Client: The target is an HNH endonuclease signature motif containing protein from Rhodococcus.

Target sequence: MPPNPPAPTSIGTITDAILAAIDADPTLARAQHPDGHGGLTAPPDGALTYRPDATTTALVHARDGHCRFPGCTRPAAGCQLDHIVEYRAHDPIAGGWTIATNLHCLCQFHHQLKTLGLWTVTALPGHAMLWTSRTGTTALALPAGAHGSHTLHTPAPRITGRRGHTPPPRPATPQDPPPF

Starting minibinder: MRRLEFSEFREQLEFILRALEELFRSGSLDPQTLSSILQIYDALYERLYGKPAEPGPLDEILEEAAEKNPENAEAIRRFIEARRRVLEERERR

The predicted pose of the binder on its target:
């Protein structure tokens, strides 16, 4: 708990508190579904095929809104769908399944950063994406573009695209009850 | 737990709850973001205490917010009921 004067309350202050708890106890950063099976006992139709079907794609796009790297504003329609737990072509049952809970949107640039191992990602409960850099910087991205970031130990590039602040949250349409 | 003093970890959870209250009452928090944060909060609570979160403390805050925000009151009360059902189901194992 910092001794500074009270900061204005924001989504960022909440995500900073979550990151501080994780920094104090890293076991709190366990993936919600480490096998990539979403808590299911059997794969649904299409889950063992690498490419998601149109319904799954639409669900992931609607949930994410944008690239799930913190601060990125690339719309979901311009993103790739990345398997959070890797798909295994030689044994799809044992790998991460192609289901909405195991997919997220990444633009080409941030997908490359993940592929190169410069950042890793873990899906926490509520589909909050915990990103960890090679130098130990952590940041948290919530669904629908809301997010926060937290620099724990070293300065790391926050966004290589020169934009360094949170995109404005998008208003949710109140057509359905809240997801969870 | 080896790295957290019990009071230190509890303080983080209480801060999250109070910050959610402020943001929700100000209209700064959409329901999807609220749901995500509360799922994290409930998970951290369970990891700290070894049992599911109790619905009551947040329910009181959300009921007060519903009274002061009539345009969202129905959505807030549906959320309270849905979360209560999930937590009670987890408590029963």
């Amino acid at each position: 708990m910092p001794p500074n004067p009270p900061a204005p309350t924001s989504i960022g202050t909440i995500t900073d508190a979550i990151l501080a708890a994780i920094d104090a106890d890293p076991t709190l950063a366990r993936a919600q579904h480490p096998d990539g099976h979403g808590g299911l006992t059997a794969p649904p139709d299409g889950a063992l095929t690498y490419r998601p079907d149109a319904t799954t794609t639409a669900l992931v796009h609607a949930r994410d809104g944008h690239c799930r790297f913190p601060g990125c504003t690339r719309p979901a329609a311009g993103c790739q769908l990345d398997h959070i737990v890797e798909y295994r072509a030689h044994d799809p049952i044992a790998g991460g399944w192609t289901i909405a809970t195991n997919l997220h949107c990444l633009c080409q640039f941030h997908h490359q950063l993940k592929t190169l191992g410069l950042w890793t990602v873990t899906a926490l409960p509520g589909h909050a994406m915990l990103w960890t850099s090679r130098t130990g910087t952590t940041a948290l991205a919530l669904p629908a573009g809301a997010h926060g970031s937290h620099t724990l130990h070293t300065p790391a590039p926050r966004i290589t695209g020169r934009r360094g602040h949170t995109p404005p949250p998008r208003p949710a349409t109140p057509q359905d009850p809240p997801p969870f | 737990m080896r790295r957290l003093e019990f009071s230190e970890f509890r303080e983080q959870l209480e801060f999250i709850l109070r910050a959610l209250e402020e943001l929700f009452r100000s209209g700064s928090l959409d329901p999807q973001t609220l749901s995500s944060i509360l799922q994290i909060y409930d998970a951290l609570y369970e990891r700290l205490y070894g049992k599911p979160a109790e619905p009551g403390p947040l329910d009181e805050i959300l009921e007060e917010a519903a009274e002061k925000n009539p345009e969202n009151a129905e959505a807030i009360r549906r959320f309270i009921e849905a979360r209560r059902r999930v937590l009670e189901e987890r408590e029963r194992r």

All structures and outcomes here are computed rather than measured, with each change judged by how a structure prediction model scores the interface.

The first step is F9Y+I37V+R47Y. Binder F9 rests on target A21 and L28, and I37 on target I14 and L142. Binder R47 touches target L28 and R30, hydrogen bonding to the former's backbone.

Consultant: The variant is predicted to bind far more weakly, so the starting design remains the current lead. No reliable pose emerges. An added hydroxyl, a smaller hydrophobic side chain or the loss of arginine could each be responsible.

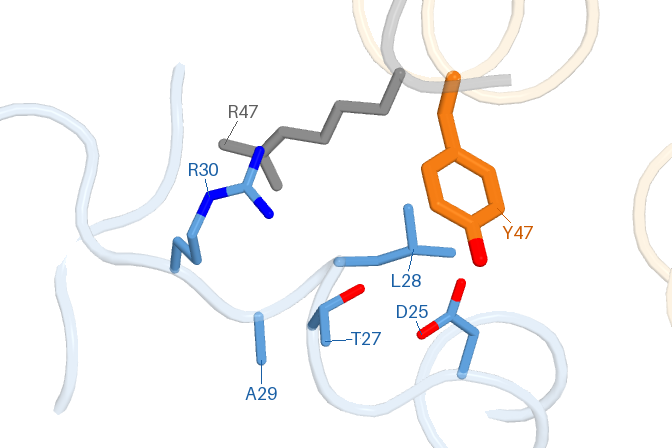
R47Y overlaid on the earlier pose near target L28 and R30, with the old side chain gray, the new one orange and target residues blue. Dashes in these pictures mark polar contacts in a single prediction; the text follows the consensus of the predictions, so the two can differ.

Client: What about L23I+F79L+R83S? Binder L23 lies against target T9 and S10; the other two, in helix 4, make no lasting contact.

Consultant: This is inferior by the score, and its placement is uncertain. Isoleucine's branching near the backbone may suit helix 1 less well, or the helix 4 replacements may disturb the fold.

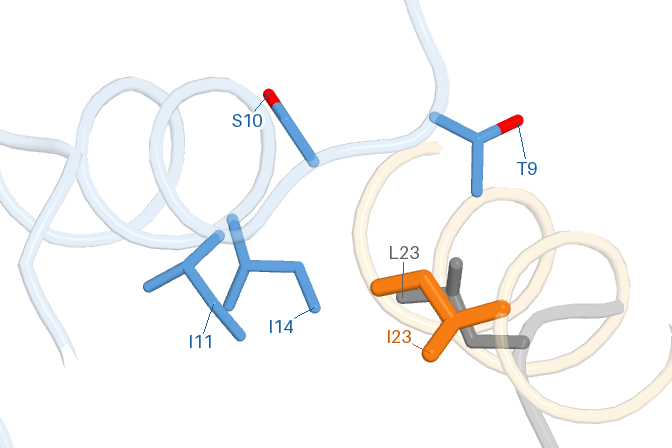
L23I beside target T9, S10, I11 and I14.

Client: And F9L+L34I+I37L? Binder F9 and I37 meet hydrophobic target residues, while L34 has no steady partner on the target.

Consultant: Together they are computed to be strongly unfavorable. All three stay hydrophobic, so shape may matter, but without a dependable pose none can be singled out.

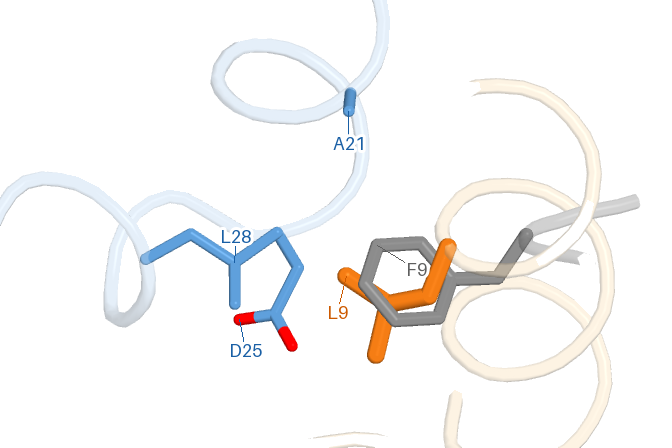
F9L overlaid on the earlier pose near target A21, D25 and L28.

Client: Next is S36R+R47E, in helix 2. Binder S36 hydrogen bonds to the backbone of target G126 and touches P143. Binder R47 sits near the similarly charged target R30.

Consultant: Predicted binding is much weaker, with no clear pose. Glutamate should relieve the repulsion, but cannot donate arginine's hydrogen bond, and arginine may be too large for the serine's site.

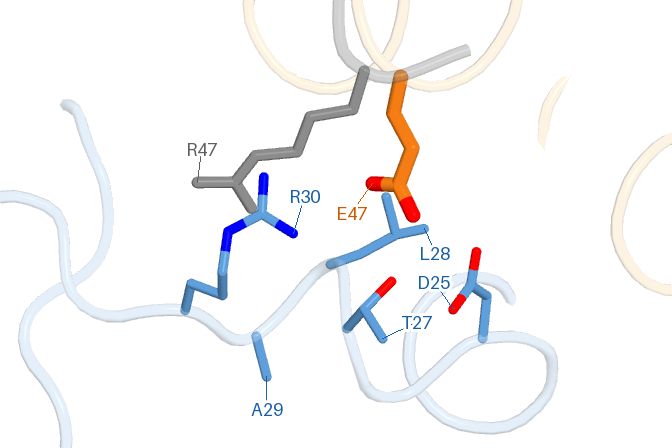
R47E overlaid on the earlier pose near target D25, L28 and R30.

Client: How does I40T fare? Binder I40 nestles against target I18 and A128.

Consultant: By the score, this replacement alone is far inferior. Its contacts are uncertain, but smaller, polar threonine probably covers that hydrophobic patch poorly.

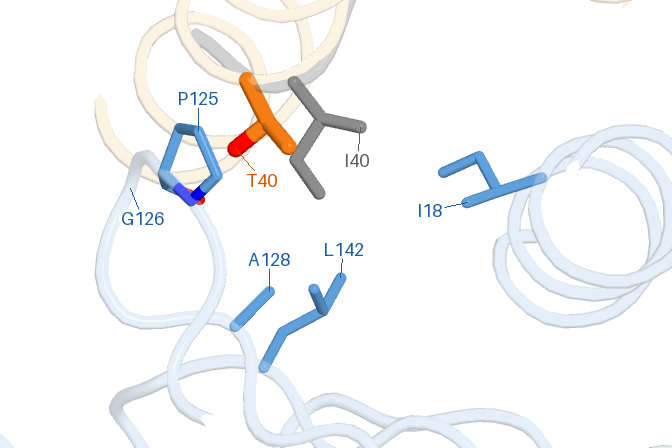
I40T overlaid on the earlier pose near target I18, A128 and L142.

Client: What of P31H+F79Y+R83E? None of these binder residues consistently touches the target.

Consultant: The set is computed to be unfavorable and yields no trustworthy pose. Contacts do not explain this; an effect on the binder's fold is possible.

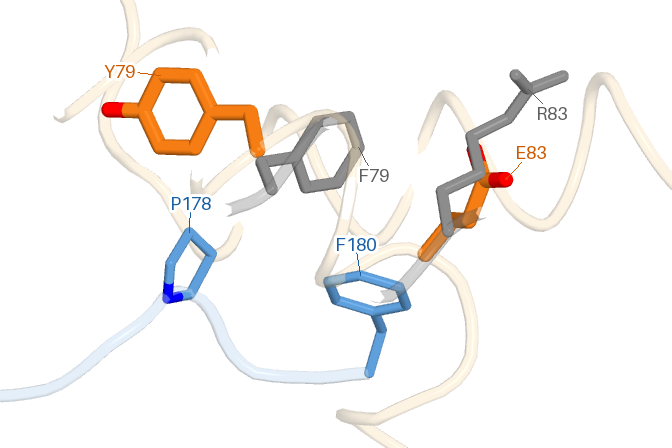
F79Y+R83E overlaid on the earlier pose near target P178 and F180.

Client: Then comes F15Y+K51R. Binder F15, in helix 1, leans on target T13 and A17, while K51 sits in a loop without steady target contact.

Consultant: This pair is predicted to bind more tightly and becomes the current lead. Binder Y15 keeps the ring's contacts and adds a hydrogen bond to target T13, a plausible benefit, while R51 stays unengaged. The pose also shifts: binder Q32 settles against target R63, and binder R47 loses its bond to target L28 and its packing against R30. Neither replacement can take sole credit.

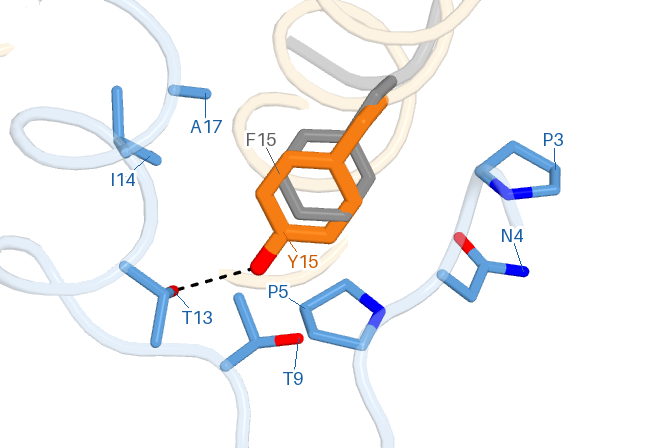
F15Y beside target T9, T13, I14 and A17.

Client: What happens with F9S+Q12G? Binder F9 covers target A21 and L28, and Q12 now touches target A17.

Consultant: It is far inferior to the current lead by the score, with no settled pose. Shrinking both side chains probably removes packing, and glycine may loosen helix 1.

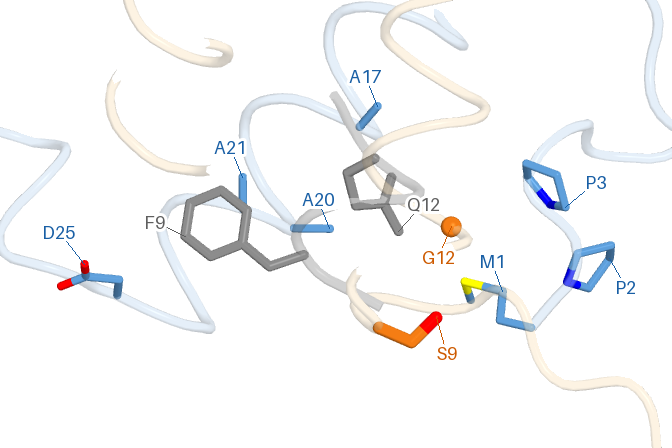
F9S+Q12G overlaid on the earlier pose near target A17, A20 and A21.

Client: And L4M+I16L+D30N? Binder I16 contacts target I14 and A17. In the binder's loops, L4 has no steady contact and D30 grazes target A144.

Consultant: Much weaker binding is predicted. Binder M4 reaches target A24, L16 adds target I18, and N30 still grazes target A144. However, the pose moves, and binder Y15, E22 and Q32 lose their hydrogen bonds to target T13, T9 and the R63 backbone, respectively. Those losses may outweigh the extra packing.

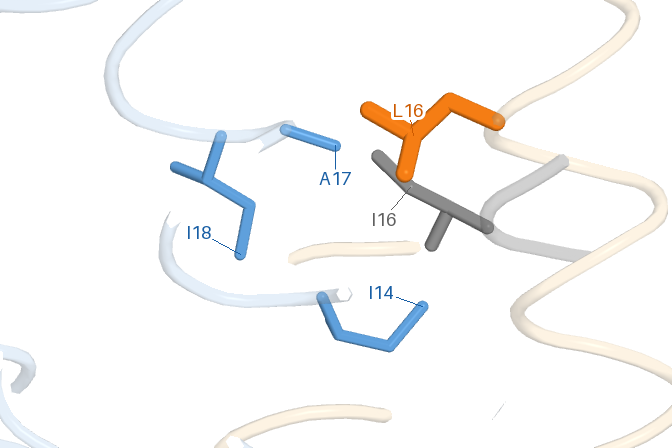
I16L beside target I14, A17 and I18.

Client: Consider Q12G+Y15E+R47S. Binder Q12 and Y15 both touch target A17, Y15 hydrogen bonds to target T13, and R47 now bonds to target T27.

Consultant: That combination is computed to be highly unfavorable, and cannot be placed reliably. Losing the aromatic ring, arginine's reach or helix stability could each contribute.

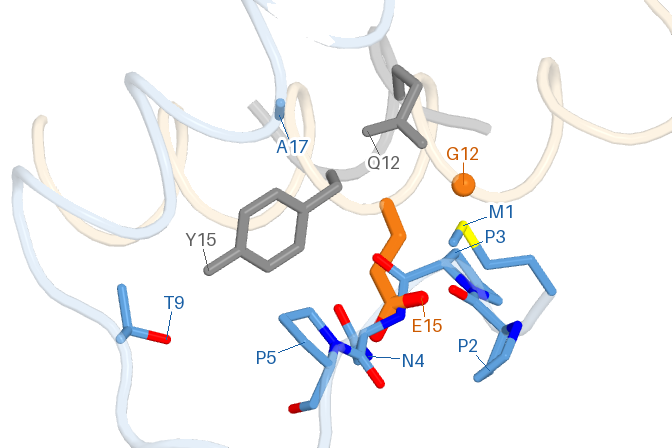
Q12G+Y15E overlaid on the earlier pose near target T9 and A17.

Client: What about Q12G+Y15E+S36A? Besides the same pair, it changes the binder serine bonded to the backbone of target G126.

Consultant: It too is far inferior by the score, with uncertain contacts. Alanine cannot make that side-chain bond, but the shared pair might explain both results.

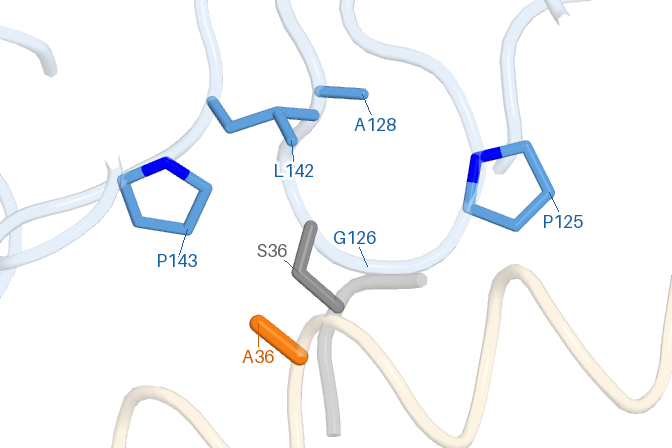
S36A beside target P125, G126 and P143.

Client: And F9S+Y15E+R18E? Binder F9 meets target A21 and L28, Y15 meets target T13 and A17, and R18 has no regular partner.

Consultant: The design is expected to bind much more weakly, and no firm pose appears. Swapping two rings for polar side chains probably strips packing from helix 1. The part played by R18E cannot be separated.

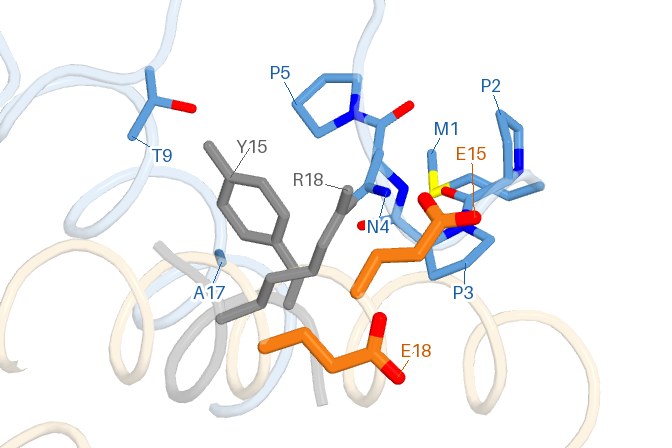
Y15E+R18E overlaid on the earlier pose near target T9 and A17.

Client: Next is L4Y+I16L+E22S. Binder L4 lacks steady contact, I16 rests on target I14 and A17, and E22 hydrogen bonds to target T9.

Consultant: This step is computed to be very unfavorable, leaving the pose unresolved. Serine may be too short to reach target T9. I16L appears in a second large setback, though never alone.

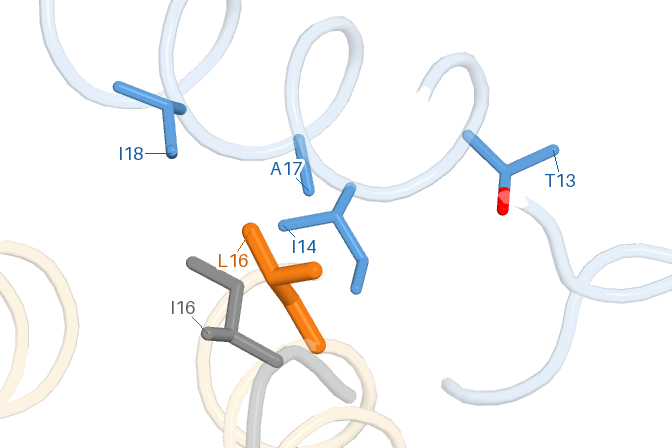
I16L overlaid on the earlier pose near target I14, A17 and I18.

Client: How about E11D+L23S? Of these helix 1 residues, only L23 steadily touches the target, at T9 and S10.

Consultant: By the score it is far inferior, with no credible pose. Serine may give up useful packing, and both new residues generally favor helices less than the old ones.

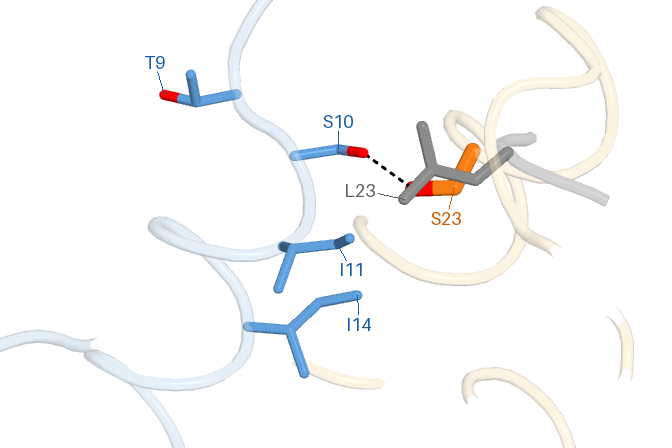
L23S beside target T9, S10, I11 and I14.

Client: What follows from I16T+L29A+R47I? Binder I16 sits against target I14 and A17, L29 brushes target I11, and R47 engages target T27 and L28.

Consultant: Modelled binding is far weaker, and the new contacts are unclear. Reduced hydrophobic coverage and the loss of arginine's hydrogen bonding are both plausible causes.

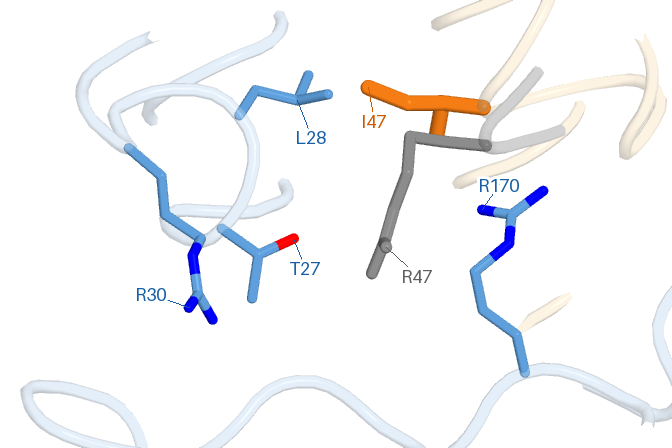
R47I beside target T27, L28 and R30.

Client: And F9L+R18E+I37L? Binder F9 contacts target A21 and L28, I37 contacts target I14 and L142, and R18 has no lasting contact.

Consultant: This design is predicted to bind far more tightly and becomes the current lead. Binder L9 touches target A21 and D25, L37 keeps its predecessor's partners, and E18 stays unengaged. In a shifted pose, binder R47 hydrogen bonds to the backbones of target L28 and R30, so the leucines may allow better seating.

Yet F9L+I37L was strongly unfavorable alongside L34I in the starting design. The difference could lie with L34I, R18E or the inherited F15Y+K51R.

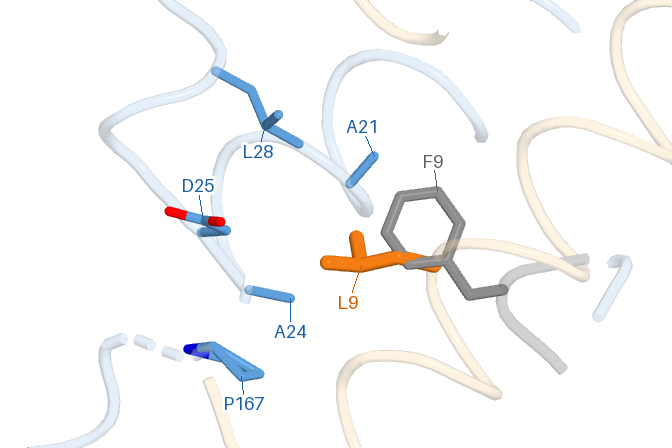
F9L beside target A21, D25 and L28.

Client: What does E46K do? Binder E46, in helix 2, makes no steady target contact.

Consultant: It is superior by the score and is carried forward. Binder K46 makes no steady contact either, but the pose shifts: R47 forms a salt bridge with target D25, and L23 reaches target I14. Binder Q12 stops packing against target A17, and Y15 loses both its bond and its packing with target T13. The benefit seems indirect, perhaps because reversing a neighboring negative charge frees the arginine to pair with the target.

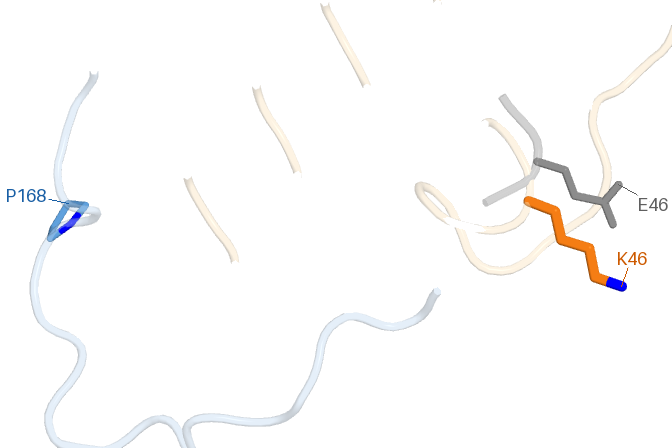
E46K shown with target P168.

Client: Which design is best overall?

Consultant: That last one, carrying F9L+F15Y+R18E+I37L+E46K+K51R. It has a confidently modelled interface and is predicted to bind far more tightly than the start.

Final sequence: MRRLEFSELREQLEYILEALEELFRSGSLDPQTLSSLLQIYDALYKRLYGRPAEPGPLDEILEEAAEKNPENAEAIRRFIEARRRVLEERERR

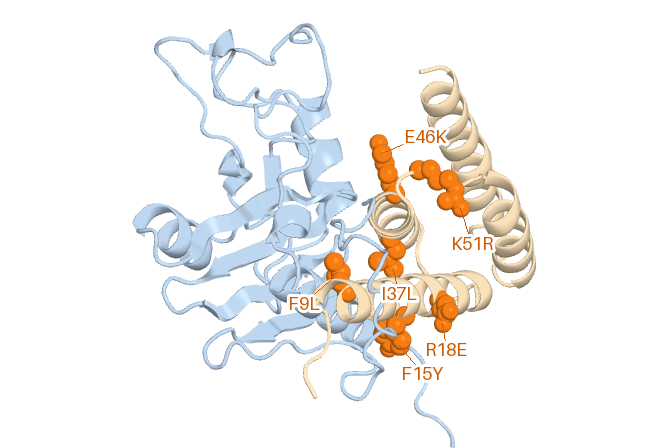
The final complex, with the target pale blue, the binder pale orange and side chains that differ from the start as orange spheres.

Client: What does this target want from a binder?

Consultant: The predictions favor two helices presenting hydrophobic side chains. In helix 1, binder L9, Y15, I16, A19, L20 and L23 cover target I14, A17, I18 and A21. In helix 2, binder L37 meets target L142, while Q39 and A43 lie against target P125. Isoleucine is strongly preferred to threonine at binder position 40, although it has no steady target contact in the final pose.

Polar partners complete the modelled interface: binder E22 with target T9, Q12 with the target's A17 backbone, small S36 with its G126 backbone, and R47 with its D25. Beside that arginine, lysine is favored over glutamate at position 46.

The predictions discourage small polar residues at binder positions 9, 16 and 23, glycine at 12, glutamate at 15, leucine at 16, and replacing E22, S36 or R47. These warnings come from combined replacements, so each is tentative: as the leucines at 9 and 37 show, the same change can fare very differently in different company.